Mutations in a minibinder against FliS

The starting design was a 68-residue minibinder that laid two helices against a largely helical surface of its target, the flagellar secretion chaperone FliS from Leptospiraceae.

Target sequence: MSLARKTGASAYNEYKANEISTVSQIKLIVMLFDGAIRFLGVAKDNMTPRKYDVVNANIIKTQDIITELLLSLNMEEGKEVANNLLSLYIYLKKRLLEANMRKDKAIIEECIKILGELKHSWEDLEKKEPQAPSQSAGSRPTGISITG

Starting binder sequence: SRARTREKIAVKERLIREFAEERAETQVLYNANRGSKAAKGYEAEIDFLDEMMGLLRKMKAQNEAQLQ

Folding the sequences together gives this model.
């Protein structure tokens, strides 16, 4: 006896819609980190005086991605994890401003590493629990432990 | 708050515009390299940008609903 015959198509479609929305939120977060890493890669690879407007444009796009991640934090429910992520996002925005002002490729490489670690943490959470986290975005990634 | 939600909408709108500009530039490169190995990379980037913009539009709509 099939599920569709017992529960009706409407209930089944509603379940799929909810599951897709949850997956979409996690996927967007991972894609935002990936996009930021891609833009910073372009800035890094074009760090010459003739291409400084390319560097600037890609750092600005990365700044906007980080702002989206920052605004997605659930500060009310996120507790210490959300505060730590907020501080990290603010640090990244400050470092990227400095990288652009100094045209310092090493700072860009630092930021790529941090973003990659965050991306991997979100990917690990997605694999272990395909259902949405309790937070909308920017939740403490899997693999970071808090003593206490 | 309504102010924070309006800010979320504004940032998503800015990102969608920025990604659309990047997509347009990548489309030019794709067209210029059609049939080569380089074209596969540009196509993958276009697909990535299209999917990200689609998700951003979906989440923006959710933010807009919160203002109603």
């Amino acid at each position: 006896m099939s599920l569709a015959r017992k529960t009706g198509a409407s209930a089944y479609n509603e379940y799929k819609a909810n599951e897709i929305s949850t997956v979409s939120q996690i996927k967007l977060i991972v894609m935002l980190f990936d996009g930021a890493i891609r833009f910073l890669g372009v800035a890094k690879d074009n760090m010459t005086p003739r291409k400084y407007d390319v560097v600037n444009a890609n750092i600005i796009k990365t700044q906007d991605i980080i702002t989206e991640l920052l605004l997605s934090l659930n500060m009310e429910e996120g507790k210490e994890v959300a505060n730590n992520l907020l501080s990290l996002y603010i640090y990244l925005k400050k470092r990227l401003l400095e990288a652009n002002m100094r045209k310092d490729k090493a700072i860009i490489e630092e930021c790529i590493k941090i973003l990659g670690e965050l991306k991997h943490s979100w990917e690990d959470l997605e694999k272990k629990e395909p259902q949405a986290p309790s937070q909308s975005a920017g939740s403490r990634p899997t693999g970071i432990s808090i003593t206490g | 708050s309504r102010a924070r939600t309006r800010e979320k909408i504004a940032v998503k709108e800015r990102l969608i515009r920025e990604f659309a500009e990047e997509r347009a530039e990548t489309q030019v490169l794709y067209n210029a390299n059609r049939g080569s190995k380089a074209a596969k990379g540009y196509e993958a980037e276009i697909d990535f940008l299209d999917e990200m913009m689609g998700l951003l539009r979906k989440m923006k709509a959710q933010n807009e609903a919160q203002l109603q």

On the binder's first helix, Arg4, Glu7, Lys8 and Val11 gathered around target Leu71, while Leu15 and Phe19 met target Ile65. Binder Lys12, Arg14 and Glu22 formed salt bridges with target Glu68, Asp64 and Lys61, respectively. The second helix set Phe48, Met52, Leu55, Leu56 and Met59 against a patch around target Leu28 and Met31.

Binding was never measured, and all structures and outcomes here came from a structure prediction model. Each round made one mutation in the baseline, meaning the best binder up to that point.

Round 1. The lysine 8 to arginine form of the binder was predicted to grip the target far less tightly. Lys8 had rested against target Leu71, whereas the variant could not be placed with confidence. Arginine kept the positive charge, which suggested that charge alone was not enough here. Lysine stayed.

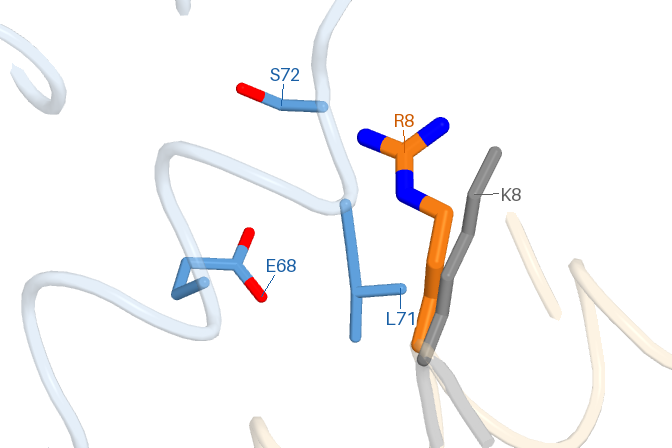
Binder lysine 8 (gray) to arginine (orange), with target Glu68, Leu71 and Ser72 in blue. The close-ups each come from a single predicted structure, whose polar contacts are dashed; the text counts only contacts that most of the models share.

Round 2. In the modelled complex, the glutamate 45 to tyrosine variant bound far more favorably than the baseline. Glu45, on the second helix, had only grazed target Arg38, but tyrosine packed against it. An aromatic ring can lie along arginine's flat guanidinium group, which may explain the gain. Tyr45 was carried forward.

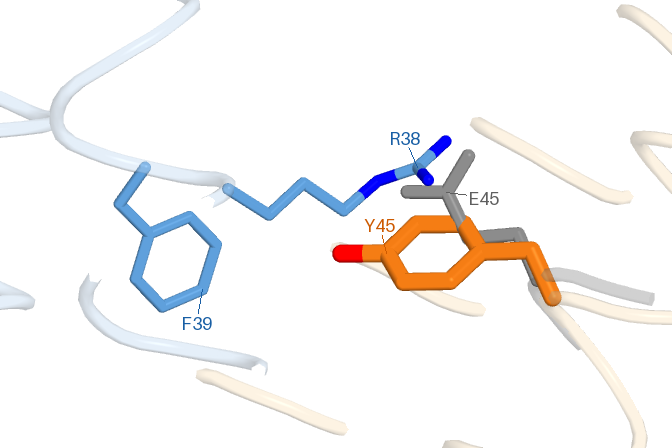
Binder glutamate 45 to tyrosine, with target Arg38 and Phe39.

Round 3. For lysine 12 to alanine, the prediction was a large setback. Lys12 had lain against target Glu68 and formed a salt bridge with it. Alanine has neither the reach nor the charge for that, and no reliable pose emerged. The mutation was dropped.

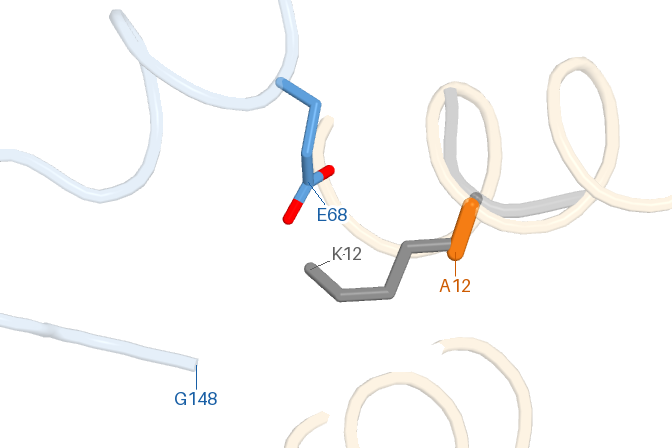
Binder lysine 12 to alanine, laid onto the earlier design's pose, with target Glu68 and Gly148.

Round 4. Grafting leucine 15 to valine onto the baseline greatly loosened its predicted grip. Leu15 had nestled among target Asp64, Ile65 and Glu68. The variant sat differently, with Val15 just brushing target Ile90, perhaps because the shorter, beta-branched side chain fitted the original site poorly. Leucine was kept.

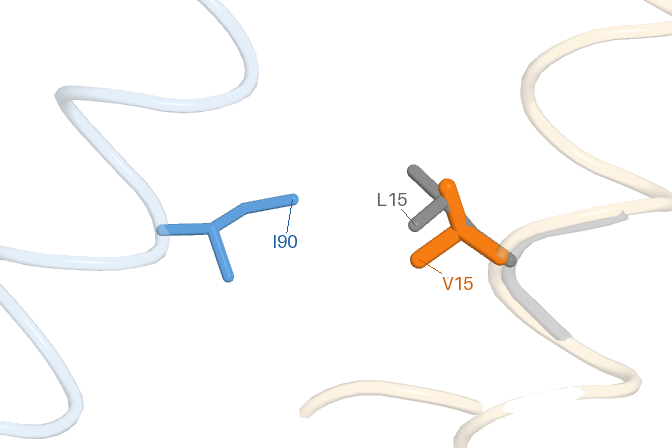
Binder leucine 15 to valine, with the old binder laid onto the new pose and target Ile90 drawn.

Round 5. Leucine 55 to histidine gave what was expected to be a far poorer binder than the baseline. Leu55, on the second helix, had touched target Ser24 and Leu28; with histidine, the binder's placement became uncertain. A polar ring probably made a poor partner for the target's leucine, and it was not adopted.

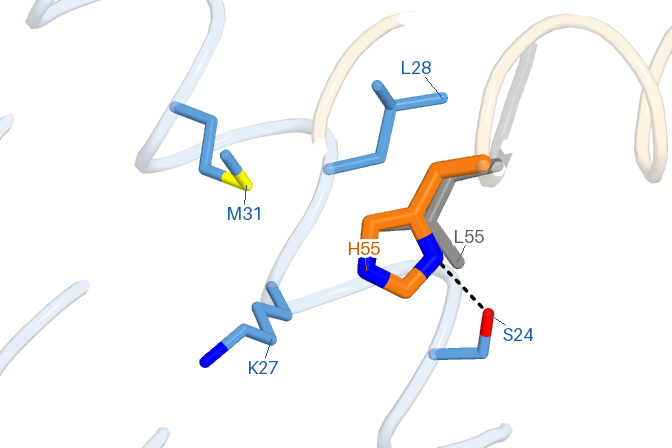
Binder leucine 55 to histidine, with target Ser24, Lys27, Leu28 and Met31.

Round 6. According to the prediction, leucine 15 to isoleucine made the binder much worse at holding the target. The pose changed again, taking residue 15 from target Asp64, Ile65 and Glu68 to Ile90. Isoleucine matches leucine in size but, like valine, branches next to the backbone, so shape seemed the common problem. Leu15 remained.

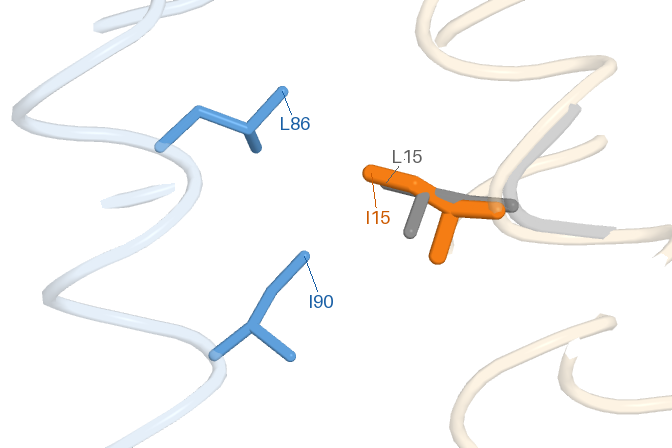
Binder leucine 15 to isoleucine, with the old binder laid onto the new pose and target Leu86 and Ile90 drawn.

Round 7. The lysine 8 to tyrosine form was computed to grip far less tightly. Lysine's contact with target Leu71 gave way to a different pose, in which Tyr8 hydrogen-bonded to the backbone of target Gly78 and Lys79 and leaned on Gly78 and Asn83. These contacts apparently could not make up for the original arrangement, and the baseline stood.

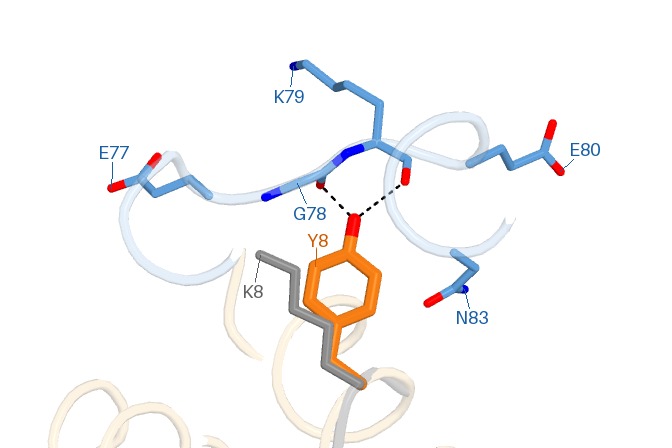
Binder lysine 8 to tyrosine, with the old binder laid onto the new pose and target Gly78, Lys79 and Asn83 drawn.

Round 8. In the modelled complex, the leucine 56 to valine variant bound much less favorably than the baseline. Leu56 had pressed on target Leu28, and the variant had no dependable pose. Valine's shorter reach or its lower tendency to form helices could have been responsible. It was set aside.

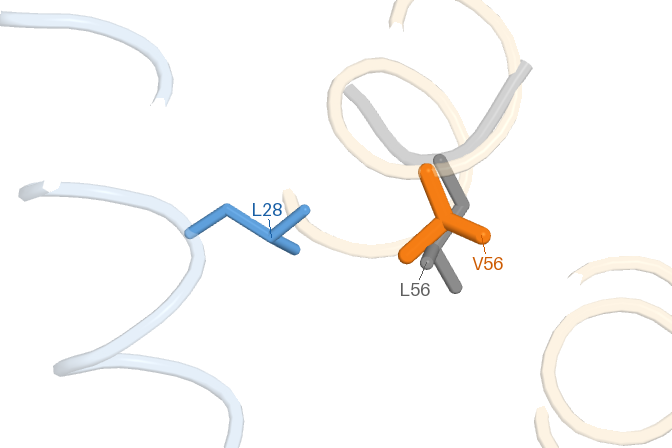
Binder leucine 56 to valine, laid onto the earlier design's pose, with target Leu28.

Round 9. Lysine 12 to arginine amounted to a large predicted setback. Arginine could in principle have preserved the salt bridge to target Glu68, yet the model found no convincing placement. Together with the alanine result, this pointed to a need for lysine's particular combination of shape and charge, and Lys12 stayed.

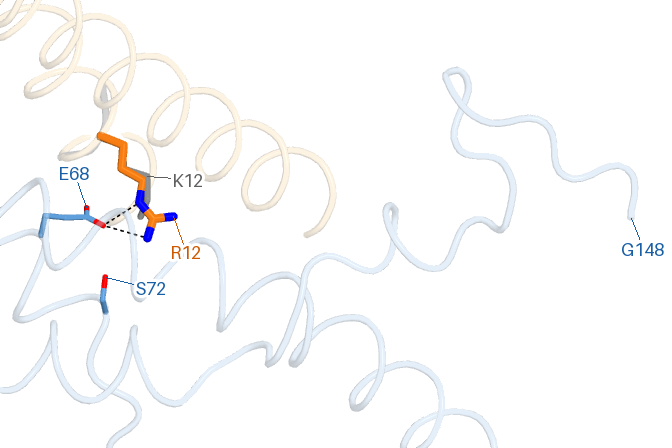
Binder lysine 12 to arginine, with target Glu68, Ser72 and Gly148.

Round 10. Introducing phenylalanine 19 to isoleucine into the baseline sharply loosened its modelled grip. Phe19 had reached target Leu32, Phe39 and Ile65, while isoleucine made no lasting contact, suggesting that the large ring was needed to span this hydrophobic patch. A new hydrogen bond from binder Lys58 to target Ser24 did not compensate, and phenylalanine was retained.

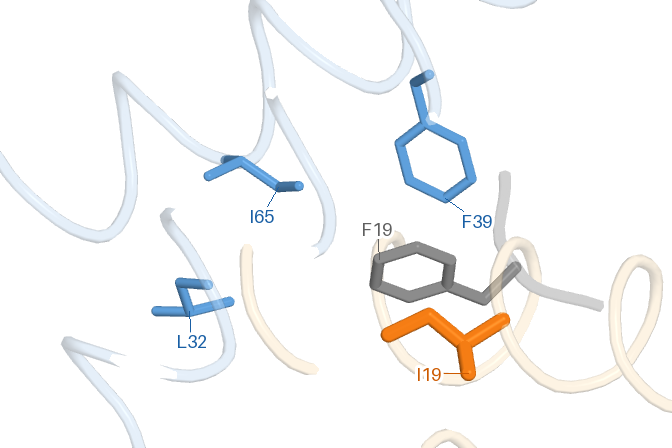
Binder phenylalanine 19 to isoleucine, with target Leu32, Phe39 and Ile65.

Round 11. Leucine 55 to glutamate was predicted to give a far poorer binder. Glutamate still lay against target Leu28 and replaced the packing on target Ser24 with a hydrogen bond, while binder Phe19 lost touch with target Leu32. The cost of placing a charge beside a hydrophobic surface probably outweighed the new bond. The baseline was unchanged.

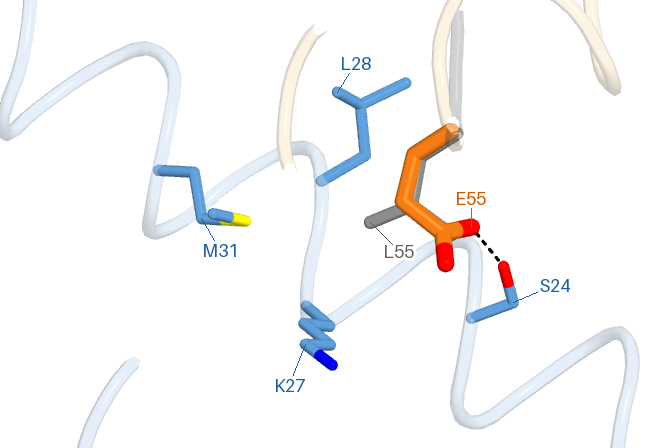
Binder leucine 55 to glutamate, with target Ser24, Lys27, Leu28 and Met31.

Round 12. By the prediction, methionine 52 to alanine made the binder better at holding the target. Met52 had contacted target Met31 and Leu32. Alanine kept only Met31, and binder Phe19 also parted from Leu32. The contacts did not explain the gain, though a small, helix-favoring residue may have eased crowding. Ala52 joined Tyr45 in the baseline.

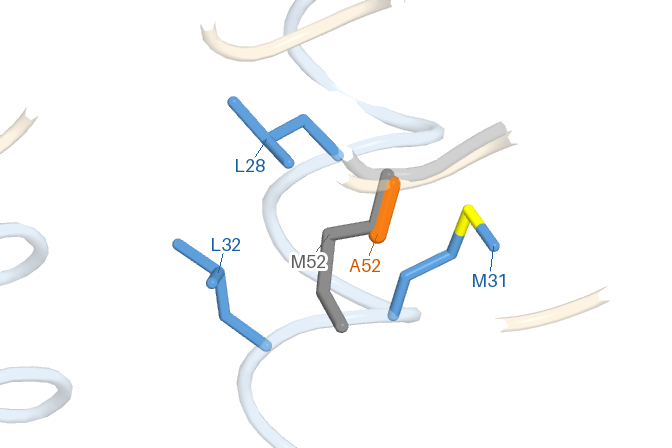
Binder methionine 52 to alanine, with target Leu28, Met31 and Leu32.

Round 13. The leucine 55 to glycine form was expected to grip the target less tightly. In this baseline Leu55 covered target Ser24, Lys27 and Leu28, whereas glycine scarcely reached Leu28. Binder Ala52 also lost target Met31, and binder Met59 lost target Ser24. As with histidine and glutamate, the missing nonpolar side chain was a plausible cause. Leucine stayed.

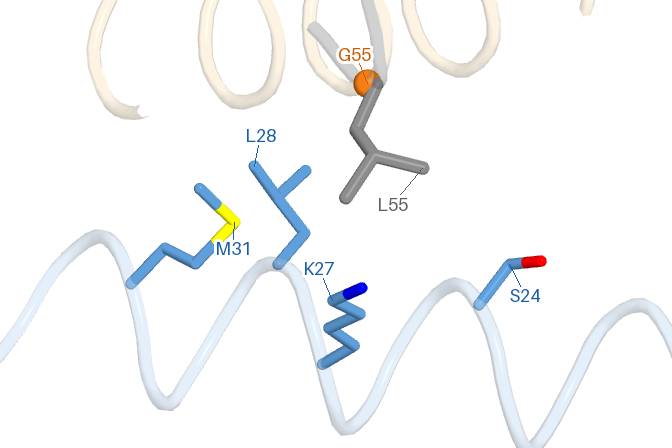
Binder leucine 55 to glycine, with target Ser24, Lys27, Leu28 and Met31.

Round 14. In the computed complex, the methionine 59 to glutamine variant bound far less favorably. Met59 had rested on target Ser24 and Gln25, but glutamine lay against target Leu28 instead. Although similar in length, it ends in a polar amide, which probably suited that nonpolar neighbor poorly. It was not kept.

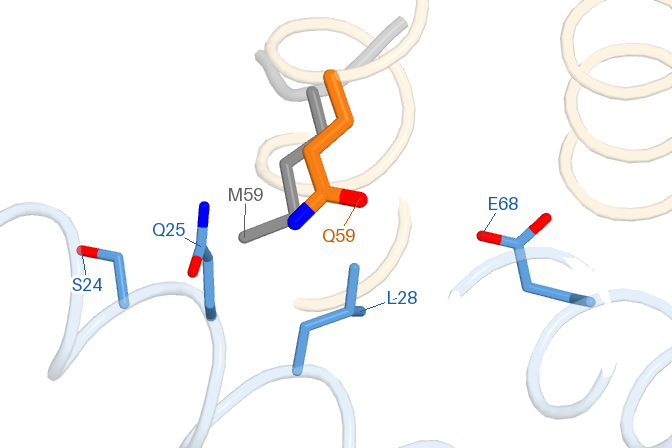
Binder methionine 59 to glutamine, with target Ser24, Gln25 and Leu28.

Round 15. For lysine 58 to methionine, the prediction was an improvement. Both side chains, on the second helix, only skimmed target Ser24, so the contacts offered no explanation. Removing a charge at the edge of the interface may have helped. Met58 entered the baseline.

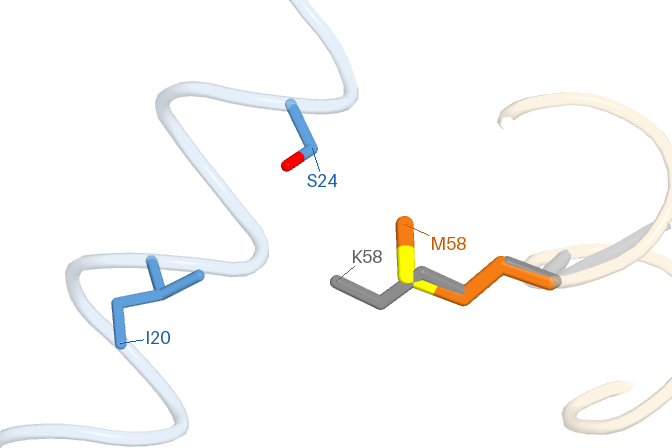
Binder lysine 58 to methionine, with target Ile20 and Ser24.

Round 16. Grafting arginine 4 to leucine onto the baseline left its predicted grip about the same. Arg4 had packed against target Leu71 and hydrogen-bonded to its backbone, while leucine made only glancing contact. Those interactions near the start of the first helix therefore seemed to contribute little. With no clear gain, Arg4 was retained.

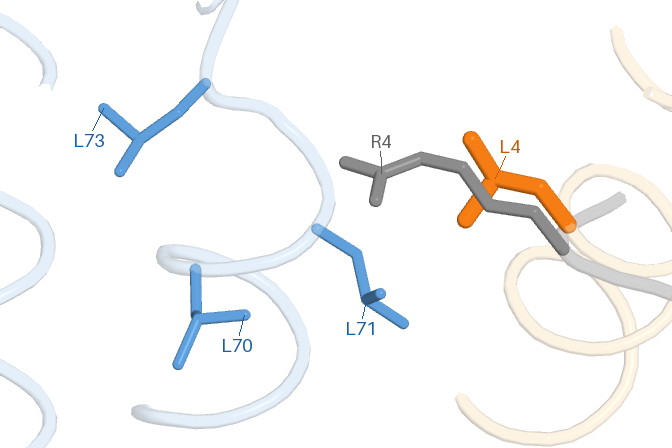
Binder arginine 4 to leucine, with target Leu70, Leu71 and Leu73.

The best design of the series combined glutamate 45 to tyrosine, methionine 52 to alanine and lysine 58 to methionine. It was predicted to bind far better than the start, and its interface was modelled with confidence.

Final binder sequence: SRARTREKIAVKERLIREFAEERAETQVLYNANRGSKAAKGYEAYIDFLDEAMGLLRMMKAQNEAQLQ

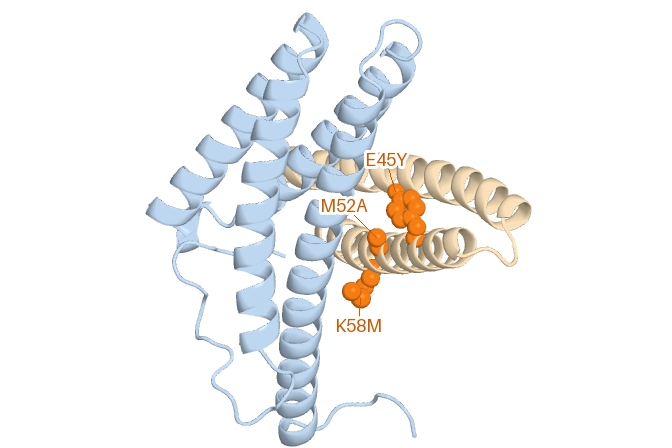
The whole final complex, with the target pale blue, the binder pale orange and the side chains that differ from the start as orange spheres.

On the binder's first helix, the predictions favored lysine at 8 beside target Leu71, lysine at 12 paired with target Glu68, leucine at 15 against target Ile65, and phenylalanine at 19 against target Phe39 and Ile65. Position 4 accepted either arginine or leucine. Binder Val11, Arg14, Glu22 and, on the second helix, Phe48 also lined the final interface but were never varied.

On the second helix, the predictions favored tyrosine at 45 against target Arg38, a small alanine at 52 over target Met31, leucines at 55 and 56 on target Leu28, and methionines at 58 and 59 near target Ser24. They argued against beta-branched replacements at 15, 19 and 56, polar ones at 55 and 59, and stripping the side chain at 12 or 55. Even the usually mild exchange of lysine for arginine was strongly disfavored at 8 and 12.